Engineer: The target is a TetR family transcriptional regulator from Parvibaculaceae: MTPPATAPAKAVATATRAGTPKARAPEAKQARAEALLQAAEAALVDASYHDITMLEIAKRAGLAKGTVYLYYPSKEALFLAVLMHKLDACFVAIDEGLKGDRQSADHIAKVLTGALLGPHALLSLLSLLFSQLEPGAGIDALVDFKRKLSARISDIGSTIEHSGGLKEGEGATLITRACALAIGLQQFASPPPDVIAELAIRAPELKKQPMNVEAELTDTLSDIIKARMSA

The starting nanobody, numbered sequentially along its chain, is: QVQLVESGGGLVQAGDSLRLSCAASGLTISDYTMGWFRQAPGREREFVASILTIGITYYGTDSVKGRFAISRDNAKNTMYLQMNSLKPEDTAVYYCAASYSPGNRGSYDYWGQGTQVTVSS

Folding the sequences together gives this model.
């Protein structure tokens, strides 16, 4: 194996202290992993998960394609990390929206709806969790994700319970139901466009008013919360 | 033909306020999740804020929370971003975008051409 050519191309790097990391190994490694995470999040602005490639992510991060795999062993592992980052922001938004004393069921439902449906691409990645991300991520990334998620759901569940006067464990159950409901409602609201086009031609009498996912999620969550509240 | 047109950008001093507008034609903004994104030179486009069809708002980073406010006027078919206490770090091209509701697939379907905001120190 040929070692790299002479490294003093860092004649460029020796003069500047501002913005230059002090340590090369651990801080540089963390910075590259974070840059890849940010590049993957940015790619979701421009394209869906299925259209994004590890080559594109590498280019966005200024890294060679092979280098990306030193940090994330698969596309699925990288996007599981992206999903965890988006879920953490979602849980922060719930904490912030539910601070203070007791809240109404309608308010709690609106906070949950905004946190799940407002962030860019959160729900689309969440819908892929069990079918694509978990099977493809590898066991180490999966275990790390599940540990982090479990801890965060426990914490946010307690916040919801205090906010709504719900029993221990009901907050975690509510979050799980809210995620499942949001995914299911989105699927009912988004039939494939070619199916819609064919039905419009072949069976126009089957046309239905589109489902408003945001209203349905809010209304259903409010009903569930009301049913669980203490008098 | 759907068209989103941003306006209200410009050069301002740190601490100033600006209100960006996004005028829509070819779609009714109350039927869409509307969003603001921004892109600084040499950086990736990032999410700033969204407003859902039912009026719920969401802000993408703590750095804009409390300083920026997204809103819309359905009668004028126009979305706004009120930006207060501007910092040099807010310098970017700001884009409005629209996504179908319901059934958003995680990407925005329509984009404006952007408006420049420059905040000098």

Analyst: All structures and binding changes here are computed predictions, not laboratory measurements.

Engineer: The binder's T33, in CDR1, hydrogen-bonds to target E214, and its S107, in CDR3, grazes target H120. True or false: T33A+S107L binds less well than the start.

Analyst: False; predicted binding improves, making this the incumbent. A33 only brushes E214, while L107 lightly touches target L44 and S48. The lost hydrogen bond seems dispensable, but neither mutation can take sole credit.

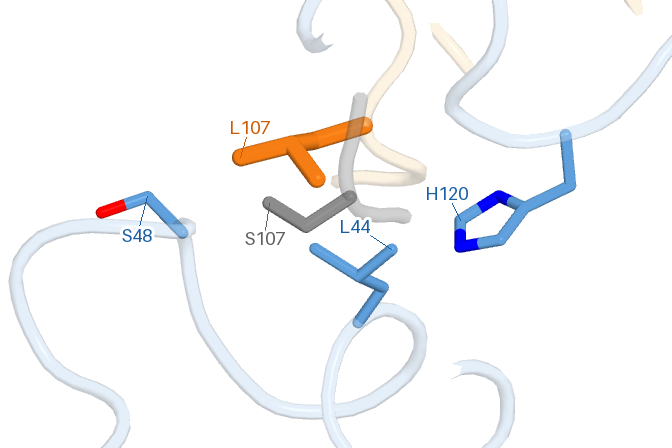
S107L near target L44, S48 and H120, with the old side chain gray, the new one orange and target residues blue. In every panel, a dashed line is a polar contact in that particular model; the text follows the consensus of the predictions, so the two can differ.

Engineer: Characterise Y58M+N104Q. In CDR2, Y58 rests against target G118 and P119; in CDR3, N104 skims target Q186 and S190.

Analyst: Very unfavourable: modelled binding drops sharply. M58 keeps both neighbours, and Q104 adds a faint touch on target S124. However, binder S50 loses its hydrogen bond to the G118 backbone, and binder F47 leaves H120. Either mutation could be responsible.

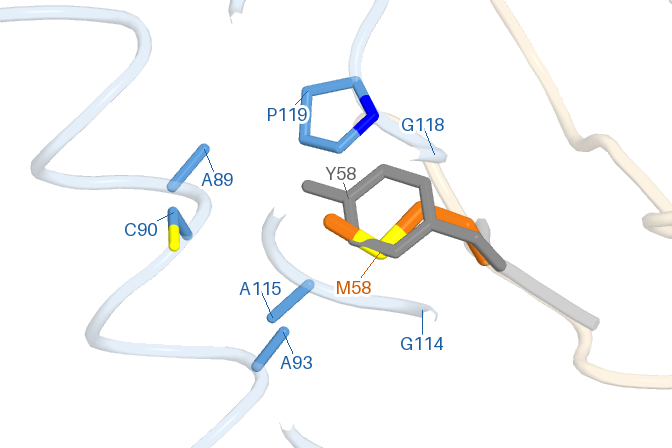
Y58M among target A93, G114, G118 and P119.

Engineer: Should I expect Y58M alone, at that G118 and P119 contact, to leave binding intact or change it?

Analyst: Expect a large change for the worse. Methionine also reaches target A93 and G114, yet the S50 hydrogen bond disappears again. A flexible chain is probably a poor substitute for a flat ring against this glycine-rich surface.

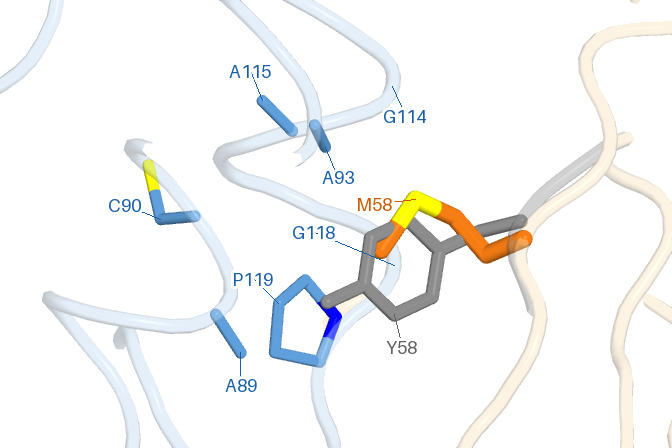
Y58M alone, beside target A93, G114, G118 and P119.

Engineer: Y58H puts a different ring against G118 and P119. Does it hold on as well as the incumbent?

Analyst: No, its predicted hold is far weaker. H58 retains both contacts, but binder I54 loses target A215, and binder I56 trades target T113 for G114. The smaller, more polar ring may seat CDR2 differently.

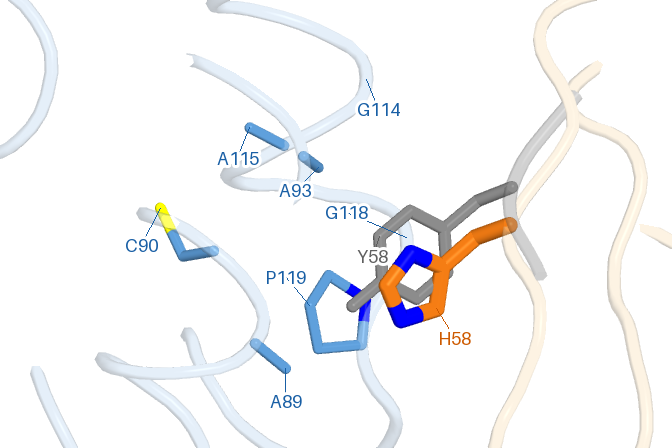
Y58H with target G114, A115, G118 and P119.

Engineer: Is L52A+G106S an improvement? L52, in CDR2, lies against target L117 and E214, while G106, in CDR3, just reaches target H120 and A121.

Analyst: No, it is predicted to be a big step backward, with no reliable binding pose to inspect. Alanine may strip away hydrophobic contact, or serine may crowd the loop.

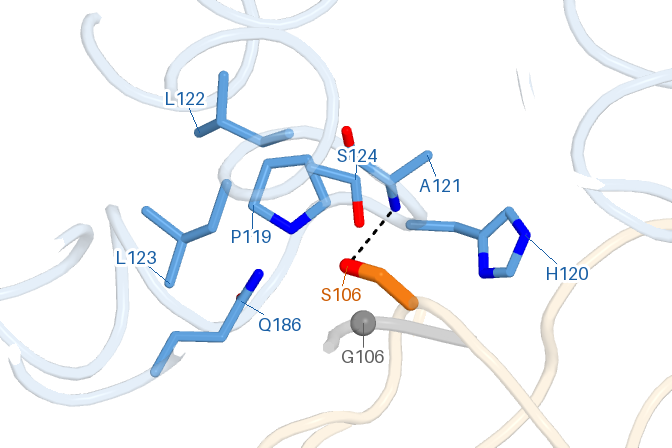
G106S near target H120, A121 and S124.

Engineer: What would you expect from L52H+Y108L? It replaces the same leucine against L117 and E214, plus a CDR3 tyrosine that grazes H120.

Analyst: Much weaker predicted binding, and the placement is again uncertain. Polar histidine may sit poorly against the target's L117, though losing Y108 could also matter.

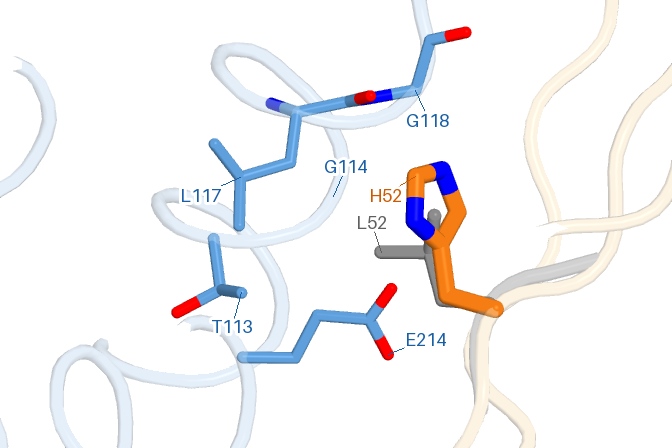
L52H laid onto the earlier design's pose, with target T113, L117 and E214.

Engineer: L52Y+R105T changes that leucine and a CDR3 arginine that brushes target S124. True or false: it no longer binds as well as the incumbent.

Analyst: True, computed binding is far poorer, and no trustworthy pose emerges. Tyrosine may be too bulky for the space by L117, but its effect cannot be separated from R105T.

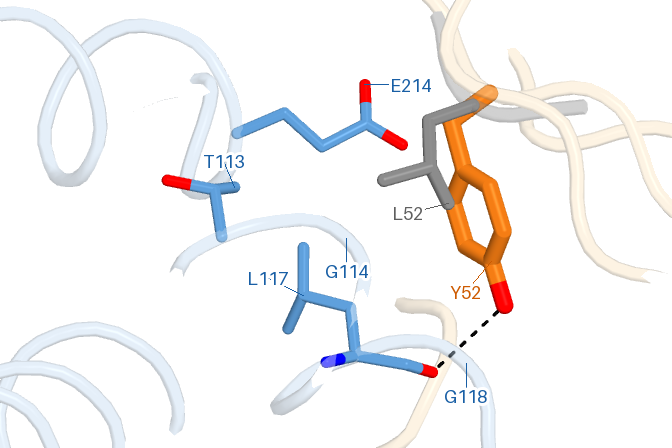
L52Y beside target T113, L117, G118 and E214.

Engineer: Characterise S50H+R105Q. S50, in CDR2, hydrogen-bonds to the G118 backbone, and R105 has only its light S124 contact.

Analyst: Unfavourable: predicted binding suffers. H50 keeps the hydrogen bond and presses against G118, Q105 makes a backbone hydrogen bond to S124, and binder R45 gains a salt bridge with target D46. F47 loses H120, perhaps displaced by the larger histidine, but the contacts do not clearly explain the decline.

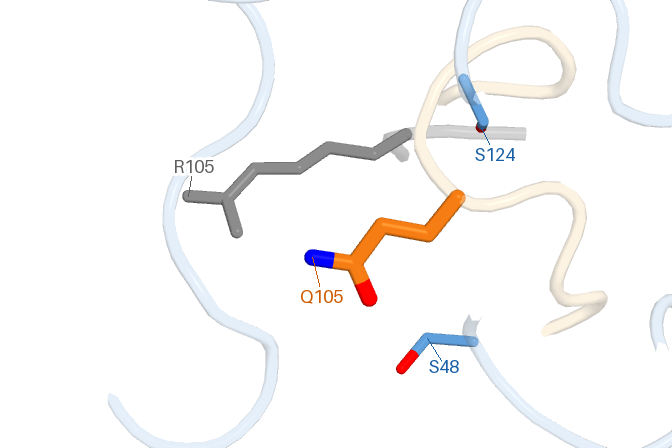
R105Q near target S48 and S124, with the old binder laid onto the new pose.

Engineer: T53, in CDR2, sits against target E214 and hydrogen-bonds to it through both backbone and side chain. Should I expect T53K to leave binding intact or change it?

Analyst: Change it, for the better, according to the prediction. It becomes the incumbent, retaining T33A+S107L. K53 keeps the backbone bond and packing but loses the side-chain bond, while binder N104 gains a hydrogen bond to S190. Positive charge near the glutamate may help, although no salt bridge appears.

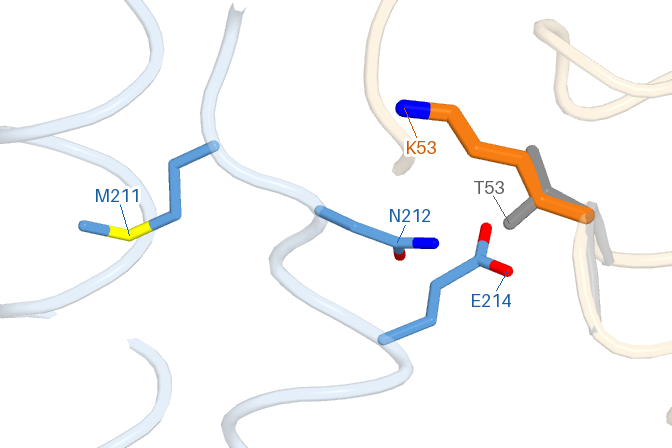
T53K with target M211, N212 and E214.

Engineer: In this incumbent, G106 makes a backbone hydrogen bond to H120. Does G106D hold on as well?

Analyst: No, its modelled grip is much weaker. D106 keeps that bond, contacts target S48 and hydrogen-bonds to S124, but the I54 contact with A215 and the N104 bond to S190 vanish. This spot may need glycine's smallness or flexibility, which would also fit the design containing G106S.

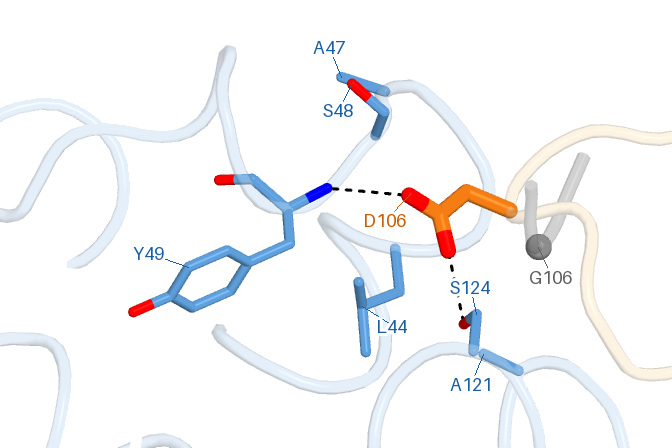
G106D among target S48, A121 and S124.

Engineer: S101, in CDR3, hydrogen-bonds to target Q186. Is S101L an improvement?

Analyst: No, predicted binding is on par, so the incumbent stays. L101 bonds to Q186 through its backbone and lies against target A189 and S190. The added packing may simply offset the missing hydroxyl.

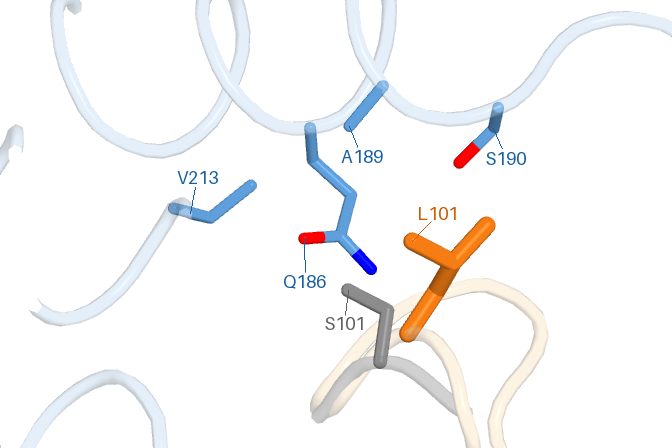
S101L with target Q186, A189 and S190.

Engineer: What would you expect from S99Q+S101L? That replaces the same Q186-bonding serine and a CDR3 serine with no consistent target contact.

Analyst: Stronger predicted binding, so both mutations join the incumbent. L101 now nestles against target A189, S190 and P210. Binder P102 gains target V213 and R105 gains S48, while N104 loses its S190 bond. Since S101L alone is neutral, Q99 appears to matter, by itself or with the leucine. It still makes no lasting target contact, so it may act by shaping the loop.

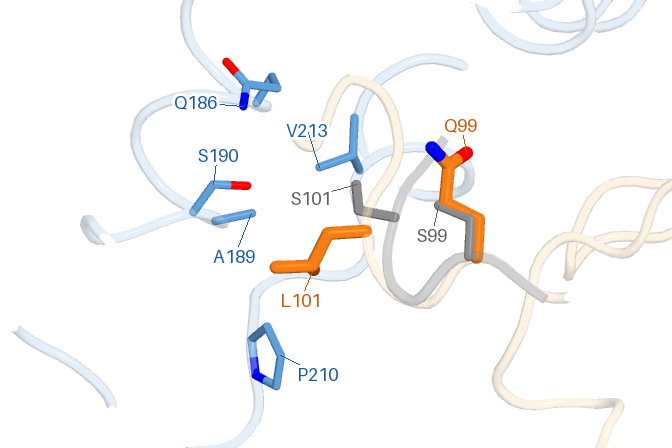
S99Q+S101L near target Q186, A189, S190, P210 and V213.

Engineer: Y58 now covers target A93, A115, G118 and P119. True or false: Y58F binds less well than the incumbent.

Analyst: True, and the predicted loss is large, leaving no dependable pose. Only the hydroxyl is removed, and Y58 shows no hydrogen bond to the target, so the contacts do not explain this. Together with methionine and histidine, it suggests the site needs tyrosine's full shape and polarity.

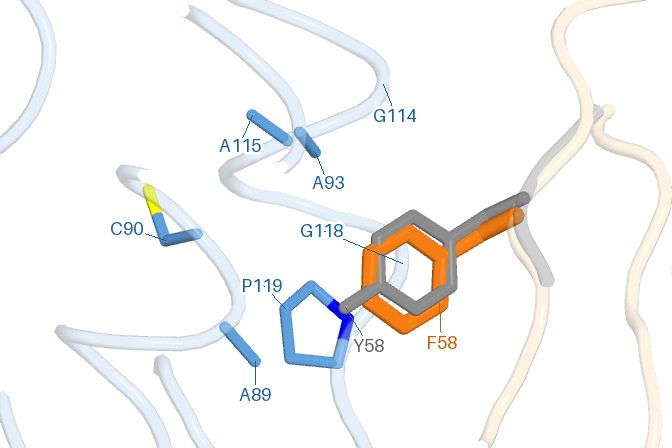
Y58F among target A93, A115, G118 and P119.

Engineer: Characterise L52I+L101F. L52 still contacts L117 and E214, and L101 contacts A189, S190 and P210.

Analyst: Strongly unfavourable: computed binding falls steeply, and the binder cannot be placed with confidence. Isoleucine's branching near the backbone could fit badly, or phenylalanine could be too large.

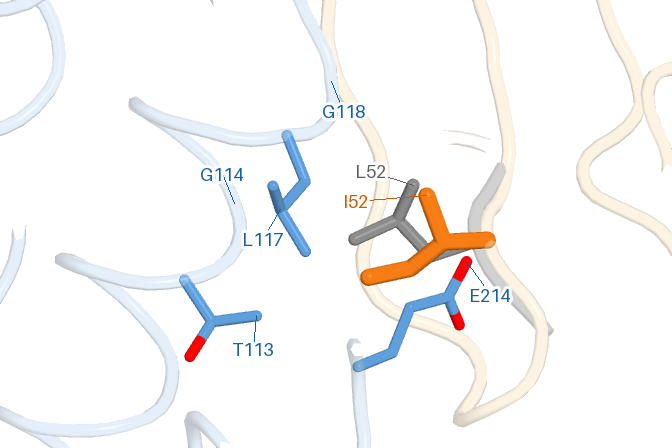
L52I laid onto the earlier design's pose, with target L117, G118 and E214.

Engineer: Which design is best overall?

Analyst: T33A+T53K+S99Q+S101L+S107L has a confidently modelled interface and is predicted to bind far better than the start: QVQLVESGGGLVQAGDSLRLSCAASGLTISDYAMGWFRQAPGREREFVASILKIGITYYGTDSVKGRFAISRDNAKNTMYLQMNSLKPEDTAVYYCAAQYLPGNRGLYDYWGQGTQVTVSS

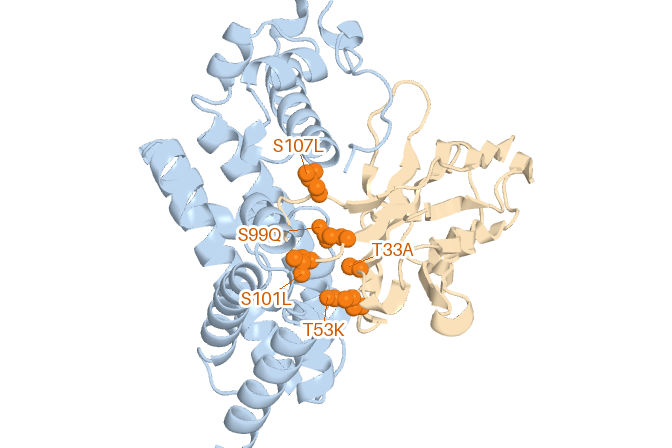
The final complex, with the target pale blue, the binder pale orange and side chains differing from the start as orange spheres.

Engineer: What does this target want from a binder?

Analyst: The predictions favor a close CDR2 fit around target L117, G118, P119 and E214. That means tyrosine at binder position 58, lysine at 53, and backbone hydrogen bonds from 53 and 54 to E214. Leucine at 52 and serine at 50 look safest, though their replacements always come with a second mutation.

In CDR3, they favor glycine at 106 beside target H120, and glutamine at 99 paired with leucine at 101 against A189, S190 and P210. Leucine at 107 is favored together with alanine at 33. Binder framework residues F37, F47 and W111 cover target V45 and H120, while binder E44 and K65 form salt bridges with target R60 and E96, though none is varied here.

Avoid replacing Y58, even with phenylalanine, or putting aspartate at 106, and be wary of any change at 52. Extra contacts alone are a poor guide, because several designs gain them while their predicted binding falls.